Reading Residue Swaps on a Helical Minibinder for a Bacterial HD Domain-Containing Protein

The target is an HD domain-containing protein from Bacteria, and the binder is a 77-residue minibinder.

Target sequence: MGLVGRLPHLARRFFGSLRPGGPSPDATGWAERHLLPGEVELWRRLSNPDRRHLVGVARRAVERLGDPDRPVVAAALLHDVGKVDCGLRTPGRVVATLVIAGSSPGRLEGWAGSGGVRGRIGRYFCHPEAGAVLLEAAGSDPFTVAWAREHQMPFGEWTVDRRLGEALAASDG

Starting binder sequence: MSKAQRRYKRFLYFKYKQLKENIKVVELAIKYYEEEEKKVSDSKMKKRIKALLKLLKFVLKLLKKFKKSTEEEKKKV

Co-folded model of the target and the binder:
Amino acid sequence: MGLVGRLPHLARRFFGSLRPGGPSPDATGWAERHLLPGEVELWRRLSNPDRRHLVGVARRAVERLGDPDRPVVAAALLHDVGKVDCGLRTPGRVVATLVIAGSSPGRLEGWAGSGGVRGRIGRYFCHPEAGAVLLEAAGSDPFTVAWAREHQMPFGEWTVDRRLGEALAASDG
Amino acid sequence: MSKAQRRYKRFLYFKYKQLKENIKVVELAIKYYEEEEKKVSDSKMKKRIKALLKLLKFVLKLLKKFKKSTEEEKKKV
Repeated sequence: MGLVGRLPHLARRFFGSLRPGGPSPDATGWAERHLLPGEVELWRRLSNPDRRHLVGVARRAVERLGDPDRPVVAAALLHDVGKVDCGLRTPGRVVATLVIAGSSPGRLEGWAGSGGVRGRIGRYFCHPEAGAVLLEAAGSDPFTVAWAREHQMPFGEWTVDRRLGEALAASDG
Repeated sequence: MSKAQRRYKRFLYFKYKQLKENIKVVELAIKYYEEEEKKVSDSKMKKRIKALLKLLKFVLKLLKKFKKSTEEEKKKV
């Protein structure tokens, strides 16, 4: 039983040691009251670390914008929702990022329909569009859908209001 | 800007954001295991943690190298 056979156990210990659970009950209640029923369903499928991060993004966006409309808060909370179907947890996302860094966009897009690890990496690469599709199906406001699609694009390509997009991007950084 | 240029620029922005996010995760993992190594008295477990730290630090170096080159390429487009 060498070190190689024990690495997954050590990785699981680290991720199990992150603050247990998702956001606090108060933070969860705050987040969910900005979400439509279909959006709450998607939100609850996100991992605990993802939900903790996204609550932080949303709170910072509210602070920057001075009490923005509900769809803007929802956009902050849900822009990464496409990750729910990629099949990668945090260690797998690190590996996927290294693979993506050494790949081309055409190859990665072609992988999204595949099975196995290649398919998971391709879906991770495509998560902005996948998220937009999920949010559309959930009944999200056009702004919330557009931000999920656009949040990783250069700002010159945004269709969303520039002030709102800049605040959301800054809150995510 | 052509379709190909827009696609490449989008790819660079996506890549850069993922590299930033994953660097933070790996840095947190390194900090966690450095503290765990101090707490562990079992020499076998200490050796396992040291090996994992070596791997994580190598991964971090790669992520940072890609982030730097991606950042430089972003400036060109």

Every structure and every binding effect described here is a computational prediction; no experimental measurement went into any of them.

Problem: The starting design is the first incumbent. A variant carries Leu19→Phe + Tyr32→Ala, both on the binder's helix 1. How does it compare?

Solution: The pair is predicted to be neutral, and the incumbent stays. Phe19 keeps Leu19's packing on the target's Thr97 and adds Ala101. Tyr32 packs on the target's Phe14 and Ser17, whereas Ala32 reaches only Leu18. A gain at one site may offset a loss at the other, but the pair cannot show this.

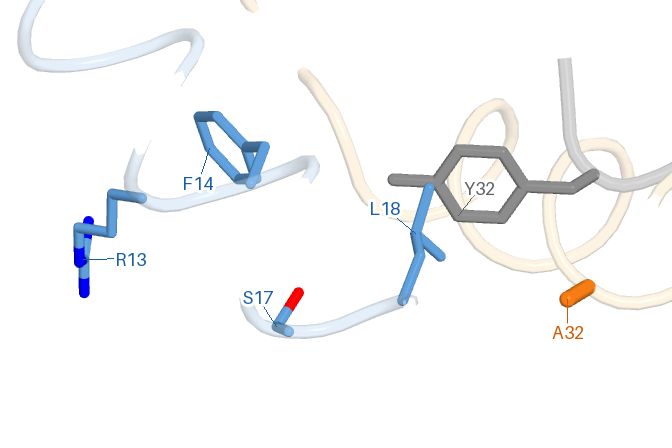
Tyr32→Ala, with the old side chain in gray, the new one in orange and the target's Arg13, Phe14, Ser17 and Leu18 in blue. The close-ups each come from a single predicted structure, whose polar contacts are dashed; only those that persist from model to model count as bonds in the text.

Problem: Now the incumbent takes Arg10→Met + Tyr13→Val + Val25→Asn, all on helix 1. What happens to predicted binding?

Solution: This variant is predicted to be strongly deleterious, so none of it is kept. Arg10 forms a salt bridge with the target's Glu157; Met10 still packs there and on Met153, but has no charge to pair. Val13 still packs on Pro154 and Asn25 on Thr90. The lost charge pair is a likely contributor, though the three swaps are not separated.

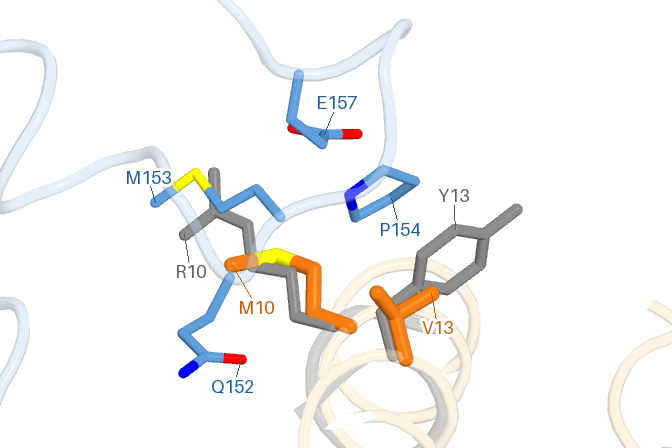
Arg10→Met and Tyr13→Val beside the target's Gln152, Met153, Pro154 and Glu157.

Problem: Consider Tyr32→Phe on helix 1 + Leu63→Val on helix 2. Each new side chain closely resembles the old one. Does the variant hold up?

Solution: It is predicted to be strongly deleterious, and the incumbent remains. Tyr32 packs on the target's Phe14 and Ser17, and Leu63 on Leu98. The model gives the variant no dependable placement, so its new contacts cannot be read. Such small changes do not obviously explain so large a drop.

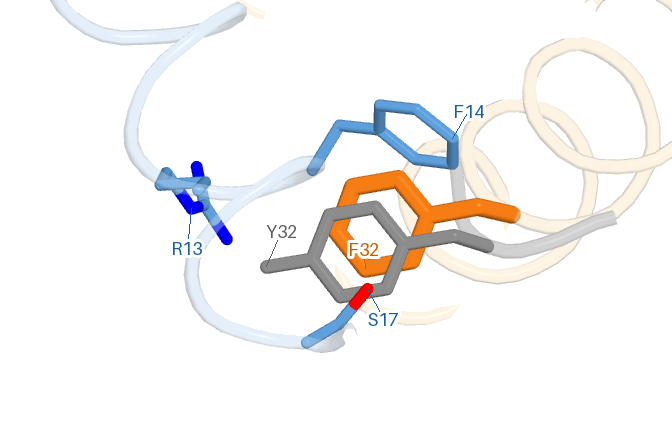
Tyr32→Phe near the target's Arg13, Phe14 and Ser17.

Problem: Two helix 1 positions change together: Phe14→Glu + Lys17→Ser. How does the target receive them?

Solution: Predicted binding suffers badly; the pair is strongly deleterious and is dropped. Phe14 packs on the target's Ile100, Phe125, His127, Pro128 and Gln152, while Lys17 packs on Gln152 and pairs with Asp172. No reliable pose emerges for the variant. A charged Glu14 probably suits that largely nonpolar, aromatic pocket poorly, but Ser17 also gives up a charge.

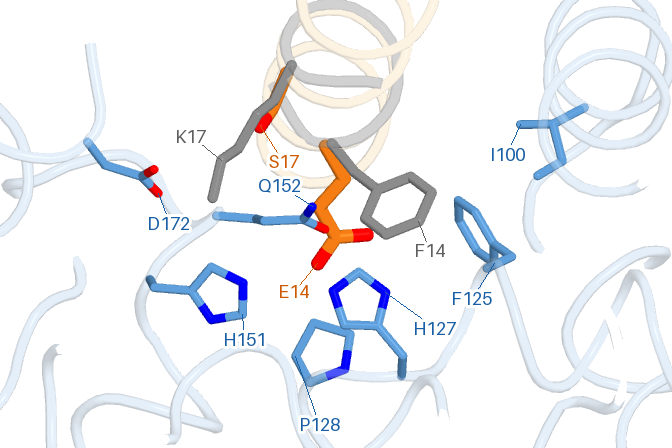
Phe14→Glu and Lys17→Ser, shown with the target's Ile100, Phe125, His127, Pro128, His151, Gln152 and Asp172.

Problem: The next variant combines Arg10→Lys + Tyr13→Arg + Tyr33→Trp along helix 1. Is it an improvement on the incumbent?

Solution: No: the trio is predicted to be strongly deleterious, and the incumbent stands. Arg10 pairs with the target's Glu157, Tyr13 packs on Pro154, and Tyr33 packs on Phe14 while hydrogen-bonding to the backbone of Leu10 and Phe14. The variant's pose is too uncertain to show what replaces these contacts. Lys10 keeps the positive charge, so charge loss there cannot be the reason.

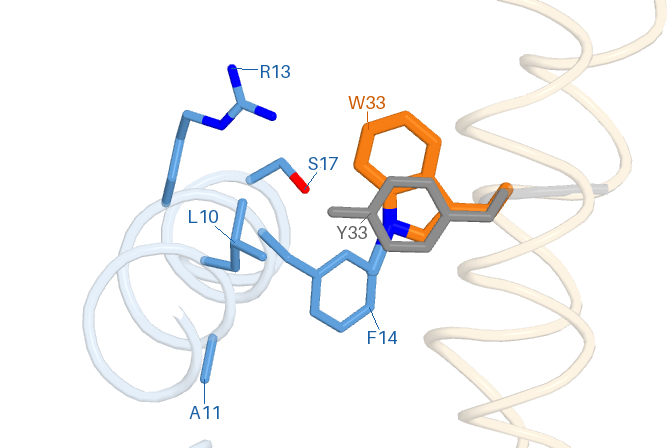
Tyr33→Trp by the target's Leu10, Ala11, Arg13, Phe14 and Ser17.

Problem: Further along helix 1, the variant Lys24→Gln + Ala29→Trp trades a charge for a neutral polar group and a small residue for a large one. What follows?

Solution: The swaps are predicted to be deleterious, and neither is carried forward. Lys24 hydrogen-bonds to the backbone of the target's Gly173; Gln24 makes only slight contact there. Ala29 packs on Phe14, while Trp29 packs on Thr90, Pro91 and Val94. Tyr33 loses its contacts with Phe14, perhaps because the bulky Trp disturbs the neighborhood.

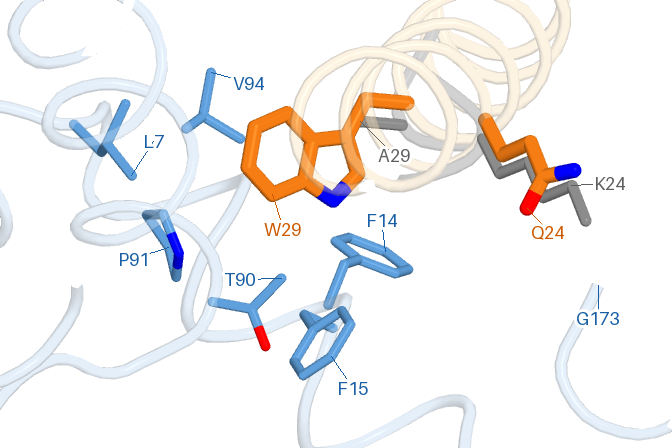
Ala29→Trp and Lys24→Gln with the target's Leu7, Phe14, Phe15, Thr90, Pro91, Val94 and Gly173.

Problem: The same two positions change differently, with one more on helix 2: Lys24→Gly + Ala29→Glu + Met45→Leu. Where does this leave the design?

Solution: It falls far behind the incumbent, with a strongly deleterious prediction. Gly24 loses the bond to the target's Gly173, and Glu29 gives up packing on Phe14 for a faint touch on Leu18. Met45 has only marginal contact to lose. A charged residue at 29 plausibly fits poorly beside Phe14, but the trio hides each swap's share.

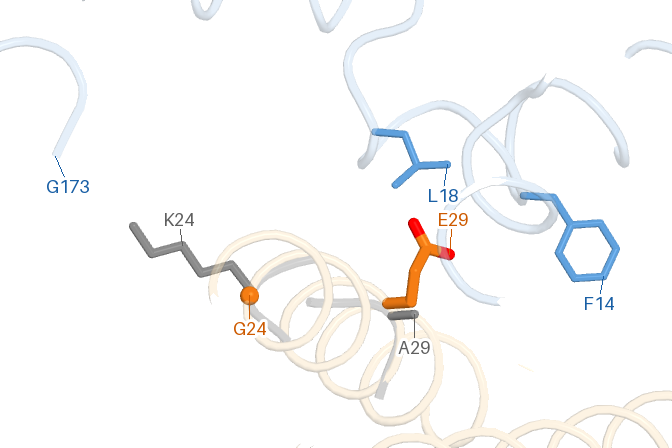
Ala29→Glu and Lys24→Gly near the target's Phe14, Leu18 and Gly173.

Problem: Lys17→Tyr + Leu19→Phe places two aromatic residues on helix 1. How does the variant rank?

Solution: It is predicted to be beneficial and becomes the incumbent, carrying Tyr17 and Phe19 forward. Tyr17 keeps the packing on the target's Gln152 but gives up Lys17's salt bridge with Asp172. Phe19 packs on Thr97 and adds Ala101, and nearby Phe11 gains Ile100, Ser104 and Leu108. The extra nonpolar contact may outweigh the lost charge pair.

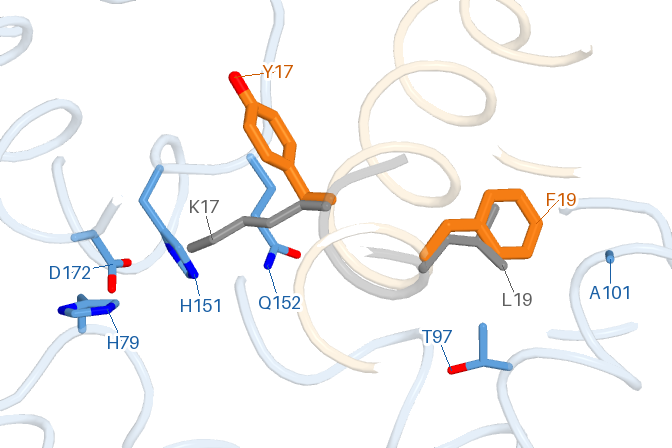
Lys17→Tyr and Leu19→Phe around the target's His79, Thr97, Ala101, His151, Gln152 and Asp172.

Problem: To this incumbent, add Tyr13→Trp + Asn22→Thr, both on helix 1. Do they help or hurt?

Solution: Another beneficial prediction: the variant takes over as incumbent with Trp13 and Thr22. Trp13 packs on the target's Met153 and Pro154, just as Tyr13 does. Thr22 loses Asn22's hydrogen bond to the backbone of Val94 but keeps the one to Thr97 and packs on both residues. Trp's larger aromatic surface may help, but the contacts do not settle which swap matters.

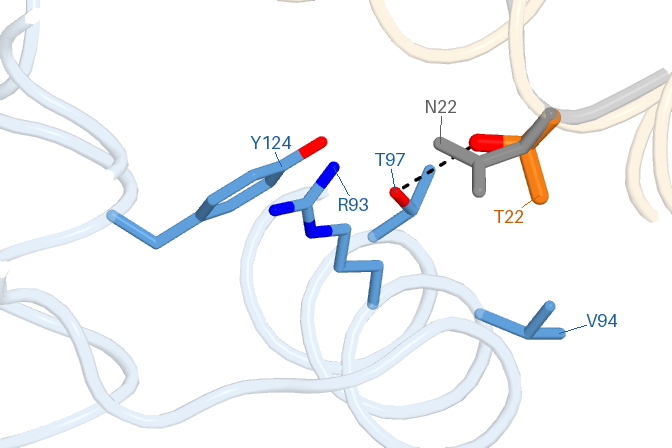
Asn22→Thr beside the target's Arg93, Val94, Thr97 and Tyr124.

Problem: What if Arg6→His + Lys9→Trp + Gln18→Gly all enter helix 1 at once?

Solution: The result is predicted to be strongly deleterious, leaving the incumbent in place. His6 still packs on the target's Glu157 and hydrogen-bonds to it, and Trp9 keeps Pro154. The clearest loss is at 18: Gln18 hydrogen-bonds to Tyr124 and Gln152, while Gly18, with no side chain, barely reaches Thr97. That probably contributes.

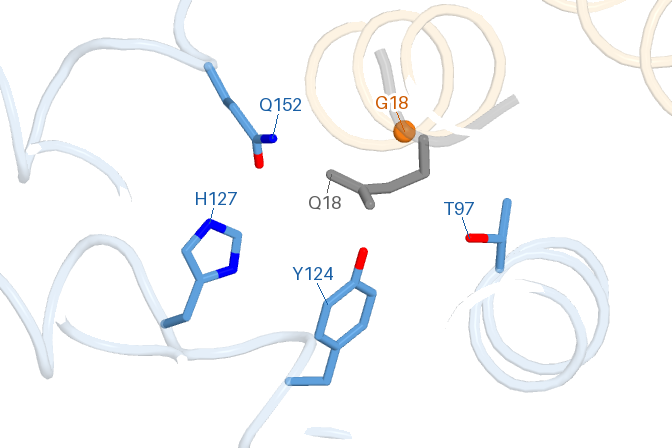
Gln18→Gly with the target's Thr97, Tyr124, His127 and Gln152.

Problem: The variant Arg7→Met + Lys20→Gly + Leu63→Ala touches both helices. What is its predicted effect?

Solution: Deleterious, so the incumbent is unchanged. Arg7 packs on the target's Pro105 and forms a salt bridge with Glu109; uncharged Met7 cannot form that bridge and only grazes both residues. Ala63 loses Leu63's packing on Leu98, whereas Lys20 has little contact to lose. The first two losses are both plausible causes.

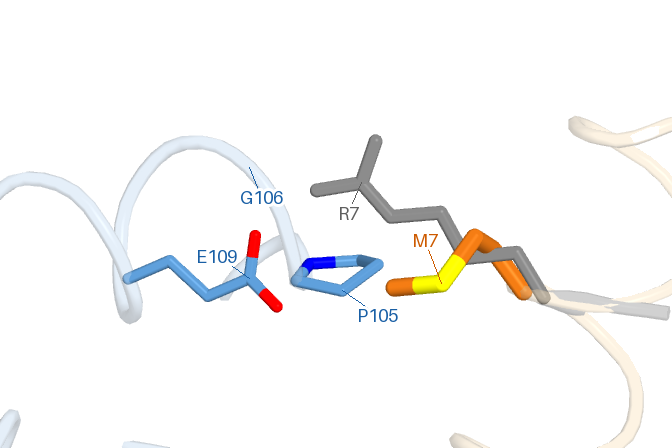
Arg7→Met next to the target's Pro105, Gly106 and Glu109.

Problem: Position 7 changes again, this time as Arg7→Asn + Ala29→Ile. Does this pairing fare differently against the incumbent?

Solution: This one is predicted to be strongly deleterious, and it is set aside. Asn7 holds no steady contact, so both the salt bridge with the target's Glu109 and the packing on Pro105 disappear. Ile29 packs on Leu18 instead of Phe14. Losing the charge at 7 is again a reasonable suspect, with the change at 29 as a possible partner.

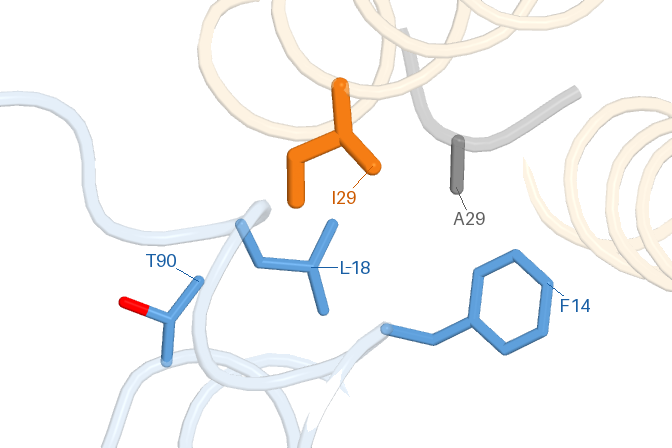
Ala29→Ile near the target's Phe14, Leu18 and Thr90.

Problem: Next come Gln18→Asp + Tyr33→Phe on helix 1 and, with them, Ala51→Lys on helix 2. Where does the variant land?

Solution: Ahead of the incumbent: the trio is predicted to be beneficial, and Asp18, Phe33 and Lys51 are carried forward. Asp18 hydrogen-bonds to the target's Thr97 and Tyr124 and packs on both, though Gln18's bond to Gln152 goes. Phe33 loses Tyr33's hydrogen bond to the Leu10 backbone but packs on Leu10, Ala11 and Phe14, a nonpolar setting that likely suits it. Position 51 has no steady contact before or after.

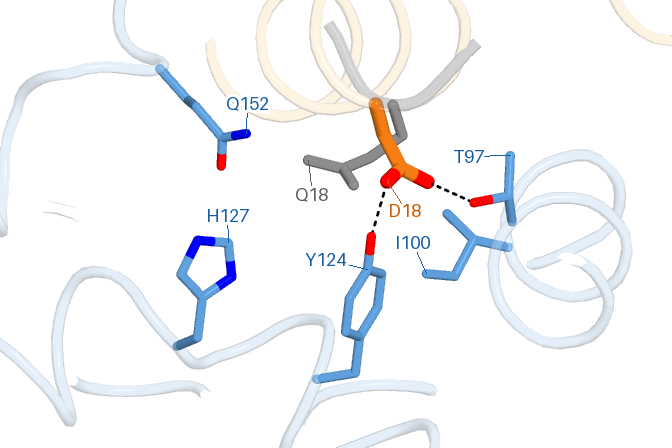
Gln18→Asp among the target's Thr97, Ile100, Tyr124, His127 and Gln152.

Problem: Two arginines on helix 1 give way in Arg6→Tyr + Arg10→Ile. Can the incumbent spare them?

Solution: Apparently not both: the pair is predicted to be strongly deleterious and is not adopted. Arg6 packs on the target's Glu157, and Arg10 packs on Met153 and Glu157 and forms a salt bridge with the latter. The variant has no trustworthy pose. Removing two positive charges near Glu157 is a likely cause.

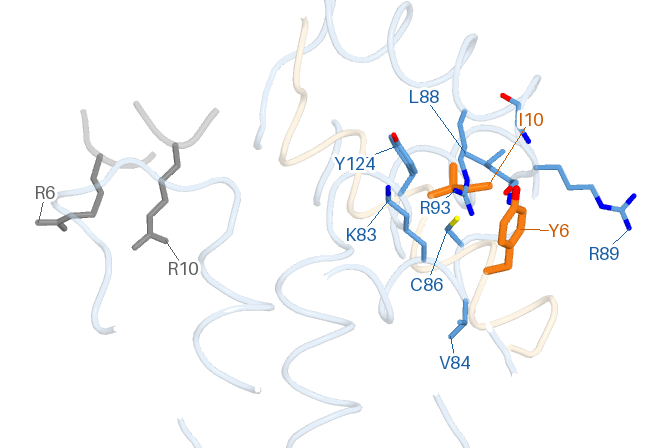
Arg10→Ile and Arg6→Tyr, with the variant laid onto the earlier design's pose and the target's Lys83, Val84, Cys86, Leu88, Arg89, Thr90, Arg93 and Tyr124 drawn.

Problem: Glu36→Arg on helix 1 + Met45→Glu on helix 2 reverses one charge and introduces another. What does the prediction say?

Solution: It calls the pair neutral, and the incumbent holds. Glu36 forms a salt bridge with the target's Arg13, while Arg36 sits near that same positive charge. Met45 only brushes Leu10; Glu45 lightly touches Leu10 and Arg13. A negative charge at 45 might partly compensate, but this pair alone cannot tell.

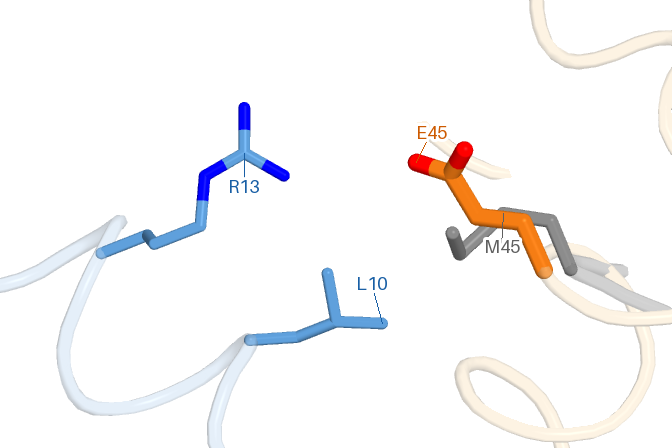
Met45→Glu by the target's Leu10 and Arg13.

Problem: Glu36→Arg also appears with a different partner, Val40→Thr, in the loop between the helices. Is the outcome the same?

Solution: Yes, this variant too is predicted to be neutral, so the incumbent keeps its place. The salt bridge with the target's Arg13 again gives way to two like charges close together. Position 40 has no steady contact with either residue, and no compensating contact is evident. The bridge at 36 seems to matter little here.

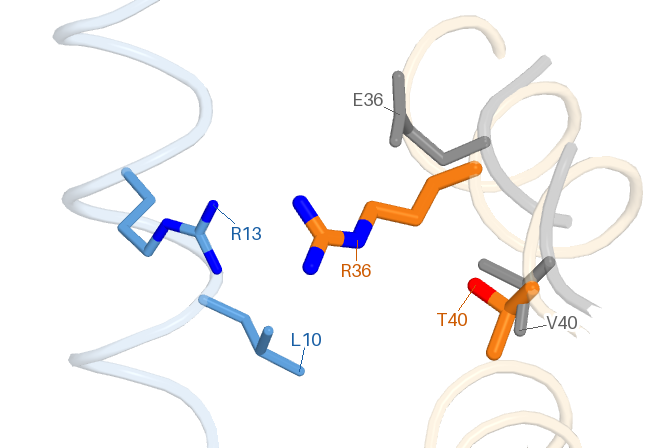
Glu36→Arg and Val40→Thr with the target's Leu10 and Arg13.

The best design overall is therefore the incumbent set by Gln18→Asp + Tyr33→Phe + Ala51→Lys, which also carries Lys17→Tyr, Leu19→Phe, Tyr13→Trp and Asn22→Thr. It is predicted to be far better than the starting design.

Final binder sequence: MSKAQRRYKRFLWFKYYDFKETIKVVELAIKYFEEEEKKVSDSKMKKRIKKLLKLLKFVLKLLKKFKKSTEEEKKKV

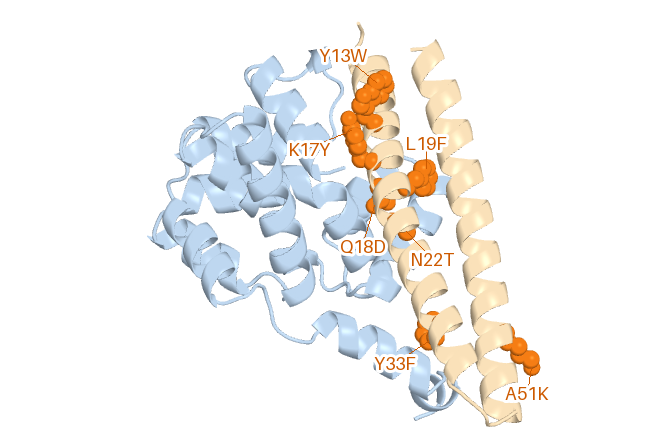
The whole final complex, with the target in pale blue, the binder in pale orange and the side chains that differ from the start as orange spheres.

What does this target want from a binder? The predictions favor a helix 1 that carries most of the interface, with helix 2 adding nonpolar support. At its start, they favor positive charge: Arg7 facing the target's Glu109, and Arg6 and Arg10 near Glu157. Every variant that changes one of these ranks lower, though always with other swaps present, and Lys10 shows that charge alone may not be enough.

Aromatic residues recur along the same helix. Phe14 fills a largely nonpolar pocket, and the favored variants bring in Trp13, Tyr17, Phe19 and Phe33. Between them, a small polar side chain that can hydrogen-bond appears to suit 18 and 22, where Asp18 and Thr22 meet Thr97. Ala29 is best left small, since Trp, Glu and Ile there all belong to losing variants. Leu63 is worth keeping for its packing on Leu98, and Lys24 for its reach to Gly173, with the same caution about combined swaps.

The predictions advise against putting a charge at 14, stripping the side chain from 18 or removing the arginines at the start of helix 1. They allow more freedom at 36 and 40, where the swaps tried are neutral. Position 32 stays unclear: Ala appears in a neutral variant and Phe in a strongly deleterious one, each alongside another change.